The surface this binder covered was a set of beta strands edged by loops and short helices, with charged side chains scattered among hydrophobic ones. It belonged to a restriction endonuclease type IV Mrr domain-containing protein from Leotiomycetes, and the binder was a helical miniprotein of 63 residues. Every structure and every effect on binding here came from computation, not from a laboratory test.

The target sequence was: MPTSLPSFLEYASRVGLDVGSTTYVGTHYEYTVQCAFGRLGMSLKRIGGKSDYGIDLLGTWGLPSTSAGEPLKVLIQCKAMKQKLGPAVARELEGAFVGAPNGWRGAGVLGLLVSQNSATKGVREALGRSRWPMGYVLCTPEGKVLQMLWNRRAEQEGLEGMAVGLKYAGGGIAQKEVVLMWNGEAFNE

The starting binder, our first running best, was: MEEAKRLLKELKEISKKIDEASEEEGVELRKEAKKIIFYLFANYPELFDIVIKVFVNPDVEID

The predicted pose of the binder on its target:
Amino acid sequence: MPTSLPSFLEYASRVGLDVGSTTYVGTHYEYTVQCAFGRLGMSLKRIGGKSDYGIDLLGTWGLPSTSAGEPLKVLIQCKAMKQKLGPAVARELEGAFVGAPNGWRGAGVLGLLVSQNSATKGVREALGRSRWPMGYVLCTPEGKVLQMLWNRRAEQEGLEGMAVGLKYAGGGIAQKEVVLMWNGEAFNE
Amino acid sequence: MEEAKRLLKELKEISKKIDEASEEEGVELRKEAKKIIFYLFANYPELFDIVIKVFVNPDVEID
Repeated sequence: MPTSLPSFLEYASRVGLDVGSTTYVGTHYEYTVQCAFGRLGMSLKRIGGKSDYGIDLLGTWGLPSTSAGEPLKVLIQCKAMKQKLGPAVARELEGAFVGAPNGWRGAGVLGLLVSQNSATKGVREALGRSRWPMGYVLCTPEGKVLQMLWNRRAEQEGLEGMAVGLKYAGGGIAQKEVVLMWNGEAFNE
Repeated sequence: MEEAKRLLKELKEISKKIDEASEEEGVELRKEAKKIIFYLFANYPELFDIVIKVFVNPDVEID
């Protein structure tokens, strides 16, 4: 059973999945995001399957602000489409929180919307107006994280000391990728 | 609380089965896991952390 990007690729090759199908493309992207976010310190498991709730990955994120083994919980919705996302997708992610339990107001949780395009103005505004702790990540189909932003509520839940830096890989000037900084120091392993 | 413990144990077993299933077999298993996860979120909000941990790492001990 695939549990990661490498195991999914091996499975897909072995059984001859149609690499052009929307199901394959979506599943591949979900595992790509899982792998990329593992490099950001998240431990994620795929729950996908095109069901009612829209959440594709669940997990934890061990941040310096989450002491004593209380990691930030993450709910992740992936959008593999090539088109830029409108603000309606931010409202869709909010729906995952509305279905969440009484008494839980997003404490210790972060909802992430992930797509292969930069956040539009509409998406940024929708995130800023939301009462729920949410963020947006640009992750390429190749697994490079190029943008990450979050709202005030997410800062209150554990991201206040976090900043986004850029690093340039190798000899390629156009090769940039997000590096996460905690109080001015890179922290992810 | 007996219900929550039973469902967490079931979720743990489903998560292990997902790790061993083919992608196609995993479709139904993930649907079942979602139902249990969101039922527990709705009815046992104090268990939110444990639910996620059990699903992500099914070898985690349940207290």

Round one paired Glu23Arg with Phe48Leu, and the predicted outcome was a loss of affinity. Binder Glu23 had rested against target Tyr11 and formed a salt bridge with Arg46, while binder Phe48 had met target Lys73, Trp104 and Val109. The variant could not be placed reliably. Arginine facing arginine may have been repulsive, but neither mutation was tested alone.

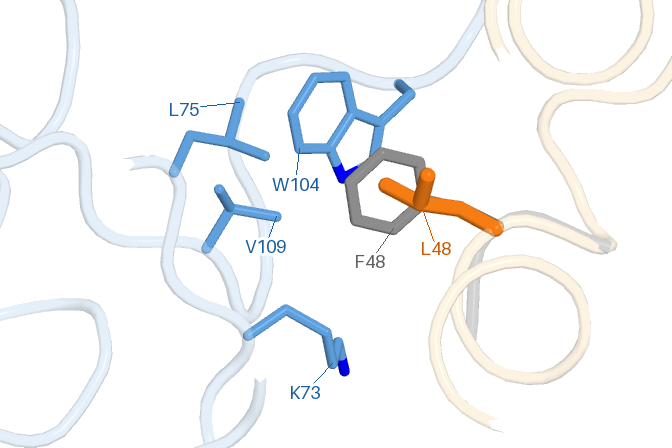
Phe48Leu is laid onto the earlier pose near target Lys73, Trp104 and Val109, with the old side chain gray, the new one orange and target residues blue. These views use one predicted model apiece and draw its polar contacts as dashes; the text follows the consensus of the predictions, so the two can differ.

In round two, Glu23Asp with Ala42Asp amounted to a neutral change in predicted binding. The shorter acid at 23 kept the bridge to target Arg46 but let go of Tyr11. Position 42, which had grazed target Pro101, now hydrogen-bonded to the backbone of Asn102. Neither mutation was kept.

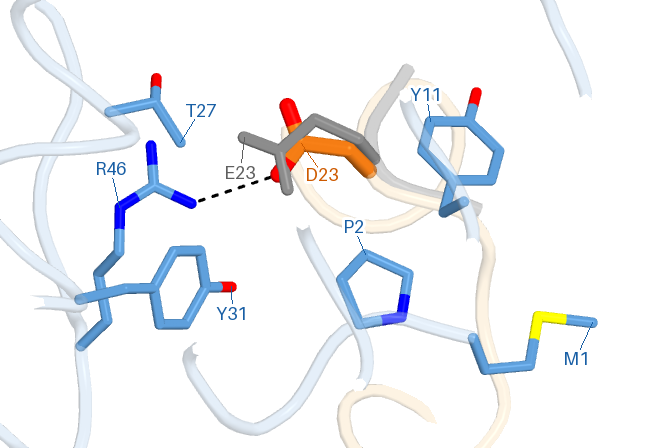
Glu23Asp is shown with target Tyr11 and Arg46.

The Lys34Leu variant of round three was one to drop, predicted to bind worse. In the binder's second helix, lysine had laid its chain against target Ile47 and hydrogen-bonded to Ser51. Leucine left no dependable pose, perhaps because this loop suited a long side chain with a polar tip.

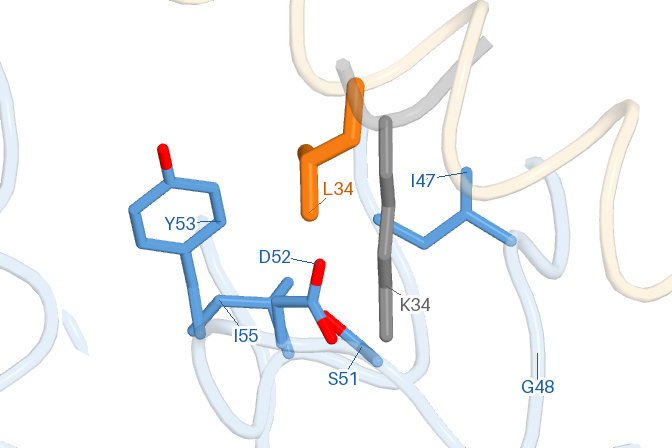
Lys34Leu is shown with target Ile47, Ser51 and Tyr53.

Bearing Ser15Asp and Glu23Ile, the binder of round four was predicted to hold the target less strongly. Ser15, in its first helix, had hydrogen-bonded to target Lys45, including the backbone, and Glu23 had paired with Arg46. With both replaced, no trustworthy complex emerged to show which mattered.

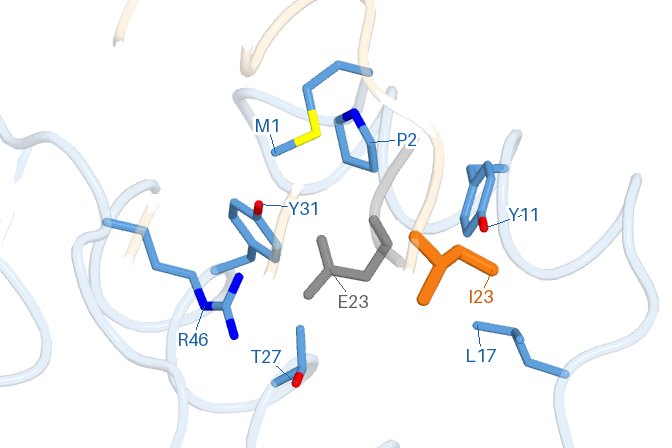
Glu23Ile is laid onto the earlier pose near target Tyr11 and Arg46.

Round five took Glu23Ile alone, which was likely neutral for binding relative to the running best. Isoleucine still leaned on target Tyr11, though the Arg46 bridge went, as did the bond from binder Lys34 to target Ser51. The previous loss therefore seemed to stem from Asp15 or from the combination. The starting design stayed.

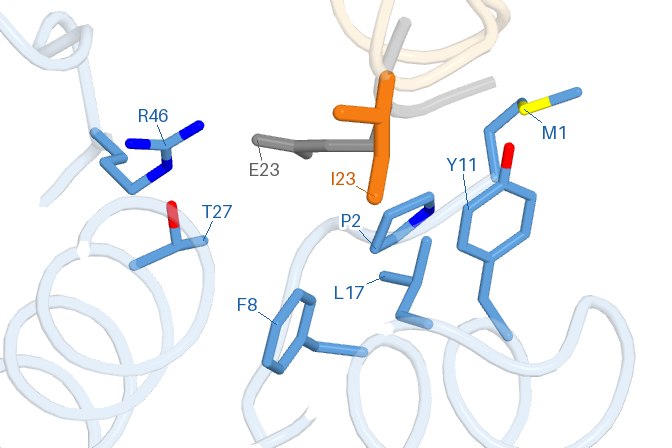
Glu23Ile is shown with target Phe8, Tyr11 and Arg46.

Predicted affinity following Pro45Gln and Phe55His, in round six, turned out lower. In the binder's third helix, Pro45 had touched target Pro101, while Phe55 had covered target Lys45, Arg46, Ile47 and Leu58 and made a backbone hydrogen bond with Lys45. The variant's placement was uncertain. Polar histidine may have suited that greasy patch poorly, although the glutamine could also have been responsible.

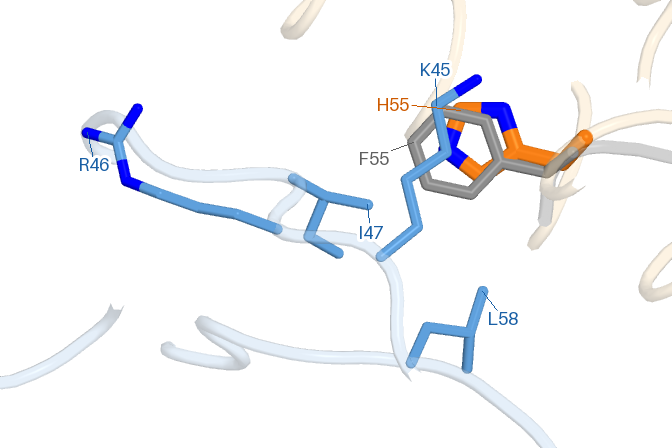
Phe55His is shown with target Lys45, Arg46, Ile47 and Leu58.

For Glu23Val, in round seven, the predicted outcome was no real change in affinity, and it was set aside. Like isoleucine, valine held on to target Tyr11 without a salt bridge, suggesting that the acid at 23 was dispensable.

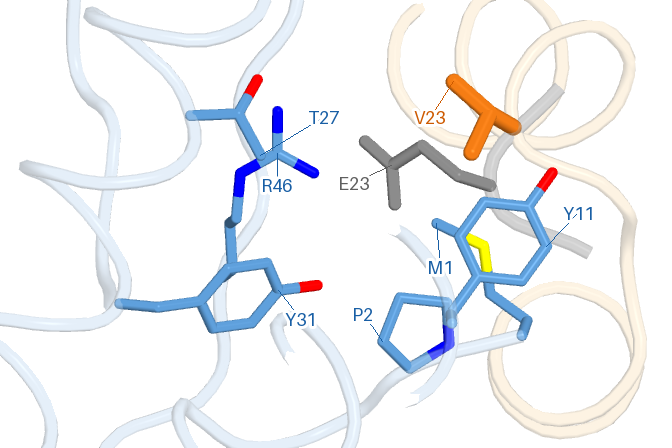
Glu23Val is shown with target Tyr11 and Arg46.

Round eight, Ala21Leu, came out as a neutral change in the prediction and was not kept. Either side chain on this binder loop only brushed target Met1 and Pro2, so the extra bulk apparently found little to bury.

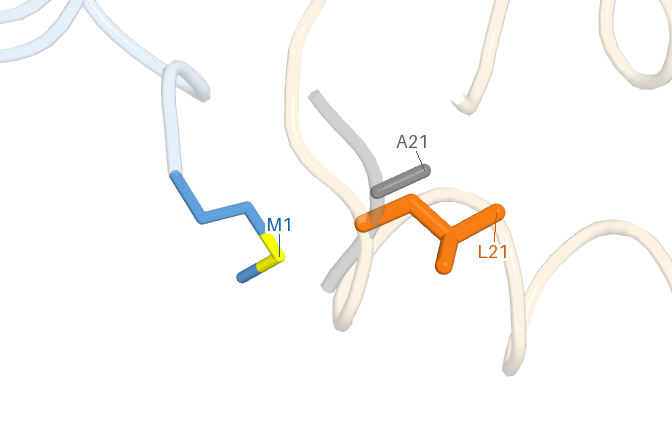
Ala21Leu is shown with target Met1.

The Ser15Glu variant of round nine offered no predicted gain and no loss. Glutamate replaced serine's hydrogen bonds to target Lys45 with a salt bridge. Binder Asp19 lost its own bridge to that lysine and Glu23 lost its bridge to Arg46, while new contacts formed with target Met1, Pro2 and Ile47. It looked like an even trade, and serine stayed.

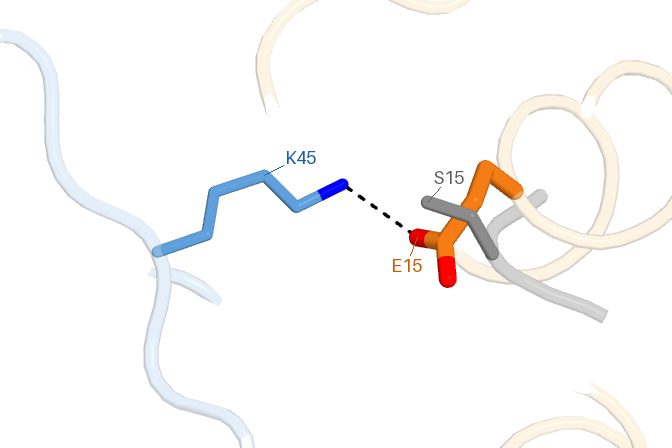
Ser15Glu is shown with target Lys45.

Bearing Arg30Pro, the binder of round ten was expected to bind less strongly. Arginine had lain along target Arg46 and Ile47, despite the like charge of Arg46. Proline gave no reliable pose, plausibly because it both removed that contact and disturbed the binder's second helix.

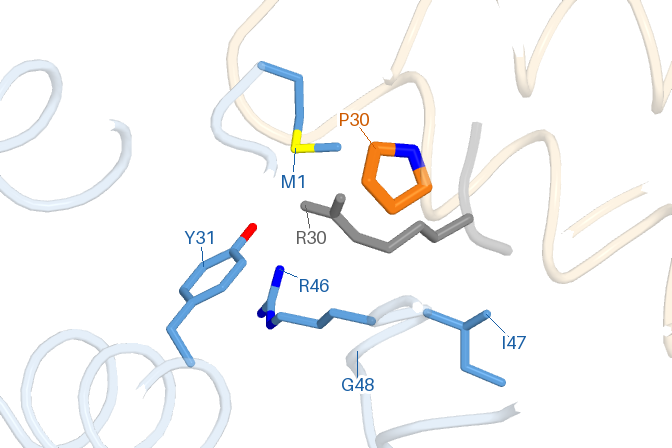
Arg30Pro is shown with target Arg46, Ile47 and Gly48.

In round eleven, Phe41Val was likely beneficial for binding relative to the running best. Phenylalanine had touched target Pro101, whereas valine also reached Gly103 and Trp104. The smaller side chain probably let the second helix settle closer. Binder Ile18 gained contact with target Lys45, and binder Phe48 with target Gly103, although Lys34 lost its bond to target Ser51. This variant became the running best.

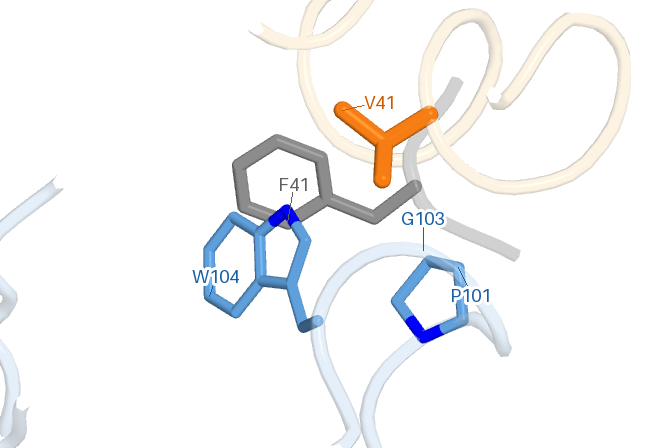
Phe41Val is shown with target Pro101, Gly103 and Trp104.

Predicted affinity following Asp19Tyr, in round twelve, turned out far lower. Aspartate had sat against target Thr3 and formed a salt bridge with Lys45, and with tyrosine no credible pose remained. When that bridge vanished in round nine, Glu15 had supplied another. Here nothing replaced the charge, and the large ring may also have crowded the site.

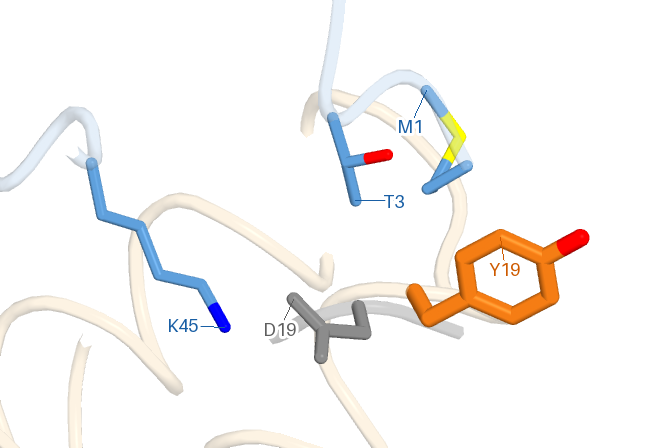
Asp19Tyr is shown with target Met1, Thr3 and Lys45.

Round thirteen combined Lys9Tyr with Val56Ile, and the predicted outcome was a gain of affinity. Binder position 9 had no steady contact before or after. At 56, valine had been touching target Ser43, and the longer isoleucine lay across Gly59 and Thr60. Better coverage of that strand was a plausible reason, but the mutations were never separated. Both were carried forward.

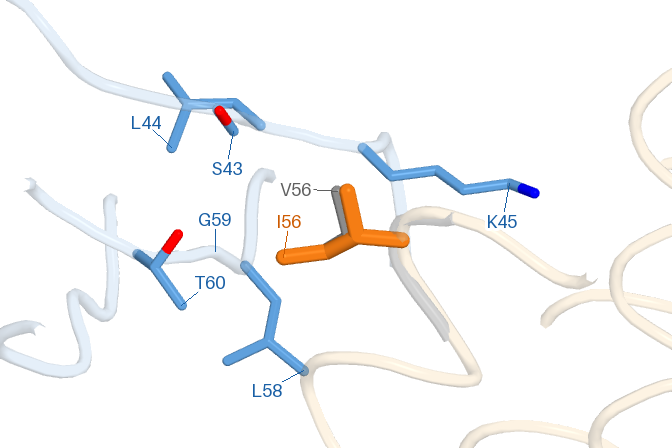
Val56Ile is shown with target Ser43, Gly59 and Thr60.

Glu20Leu, in round fourteen, was in sum a neutral change for modelled binding. Acid and leucine alike only skimmed target Met1, so this position seemed peripheral, and the running best stood.

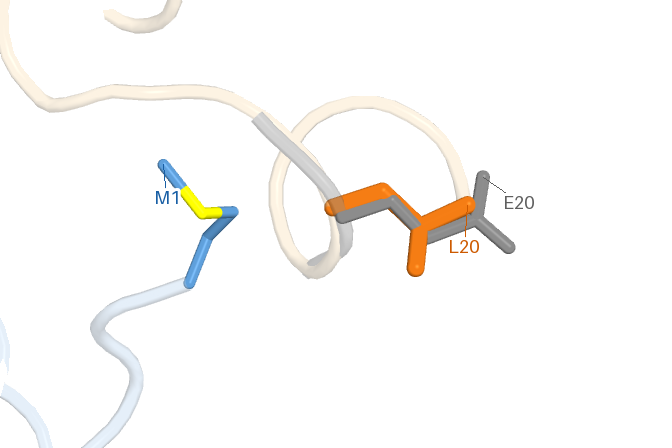
Glu20Leu is shown with target Met1.

The Phe48Ala variant of round fifteen was a keeper, predicted to bind better. The ring had met target Lys73, Gly103, Trp104 and Val109, and alanine retained just Lys73. Yet binder Lys34, Phe38 and Ala42 gained contact with target Tyr53, Ala96 and Ala100, respectively. Binder Arg30 lost a bond to the target's Gly48 backbone, and binder Asp49 eased away from target Lys73. Removing the ring may have let the neighbouring helix seat better, and this became the running best.

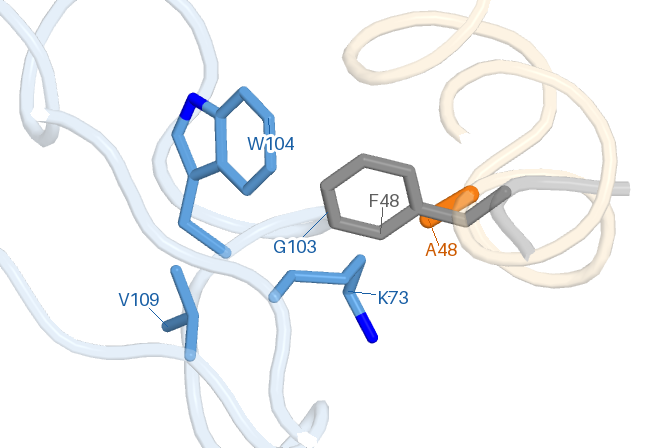
Phe48Ala is shown with target Lys73, Gly103, Trp104 and Val109.

Bearing Phe55Ile, the binder of round sixteen was predicted to bind far less strongly. Isoleucine hardly reached target Lys45 and Ile47, and lost both Leu58 and the backbone bond to Lys45. New hydrogen bonds from binder Arg30 and Lys34 to the target backbone did not compensate. Hydrophobicity alone seemed insufficient without the reach of the phenyl ring.

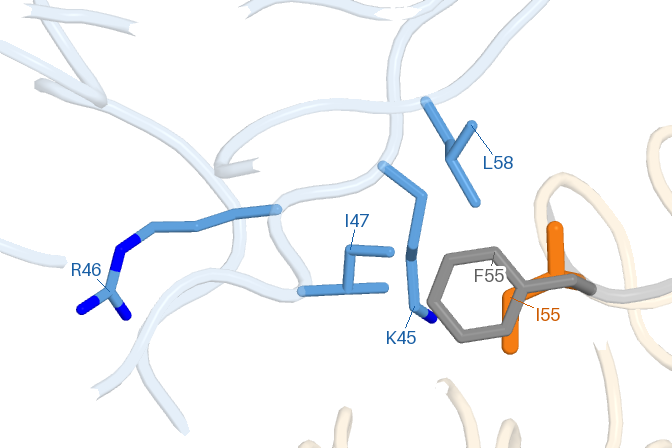
Phe55Ile is shown with target Lys45, Ile47 and Leu58.

In round seventeen, Val41Phe with Ala42Asp was likely detrimental to binding relative to the running best. Both positions left target Ala100 for Pro101, though Phe41 kept Trp104 and made a backbone bond with Gly103. Binder Lys34 traded target Ser51 and Tyr53 for a salt bridge with Asp52, and binder Phe38 lost target Ala96. Bulk at 41 as the cause would fit round eleven, but the aspartate's share was not isolated. The pair was discarded.

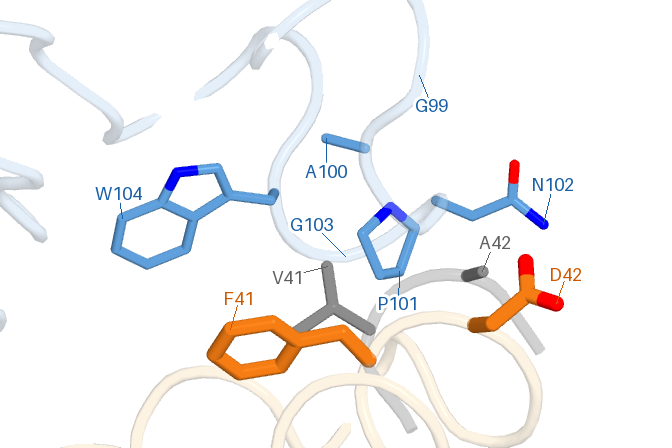
Val41Phe and Ala42Asp are shown with target Ala100, Pro101, Gly103 and Trp104.

The overall best was the design from round fifteen, carrying Lys9Tyr, Phe41Val, Phe48Ala and Val56Ile. It was predicted to bind far better than the start, with a confidently modelled interface.

Its sequence was: MEEAKRLLYELKEISKKIDEASEEEGVELRKEAKKIIFYLVANYPELADIVIKVFINPDVEID

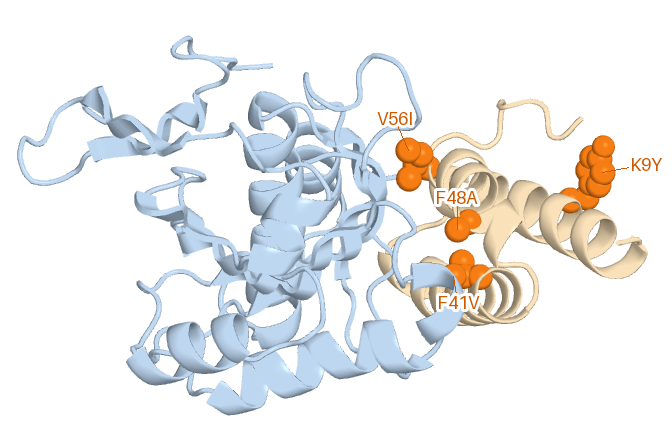
The final complex is shown with the target pale blue, the binder pale orange and the side chains that differ from the start as orange spheres.

So what did this target want? Around its Lys45, Ile47 and Leu58, the predictions favored phenylalanine at binder position 55, with Ser15 and Asp19 as polar partners for the lysine. They favored keeping the long chains of Arg30 and Lys34 along the target's Arg46 to Tyr53 stretch. Toward target Ala100, Gly103, Trp104 and Lys73, they preferred small nonpolar residues, valine at 41 and alanine at 48, with Ala42 retained. Isoleucine at 56 suited target Gly59 and Thr60, though it shared the credit with Tyr9.

Binder Ile37, Phe38 and Ile52 added hydrophobic contact, and binder Asp49 and Lys53 paired with target Lys73 and Glu70, but none of these was varied. Position 23 tolerated acidic or branched hydrophobic side chains, while leucine at 20 or 21 added nothing. The predictions argued against tyrosine at 19, proline at 30, leucine at 34, isoleucine at 55, and phenylalanine at 41 or 48, where a smaller side chain appeared to let the rest of the binder fit better.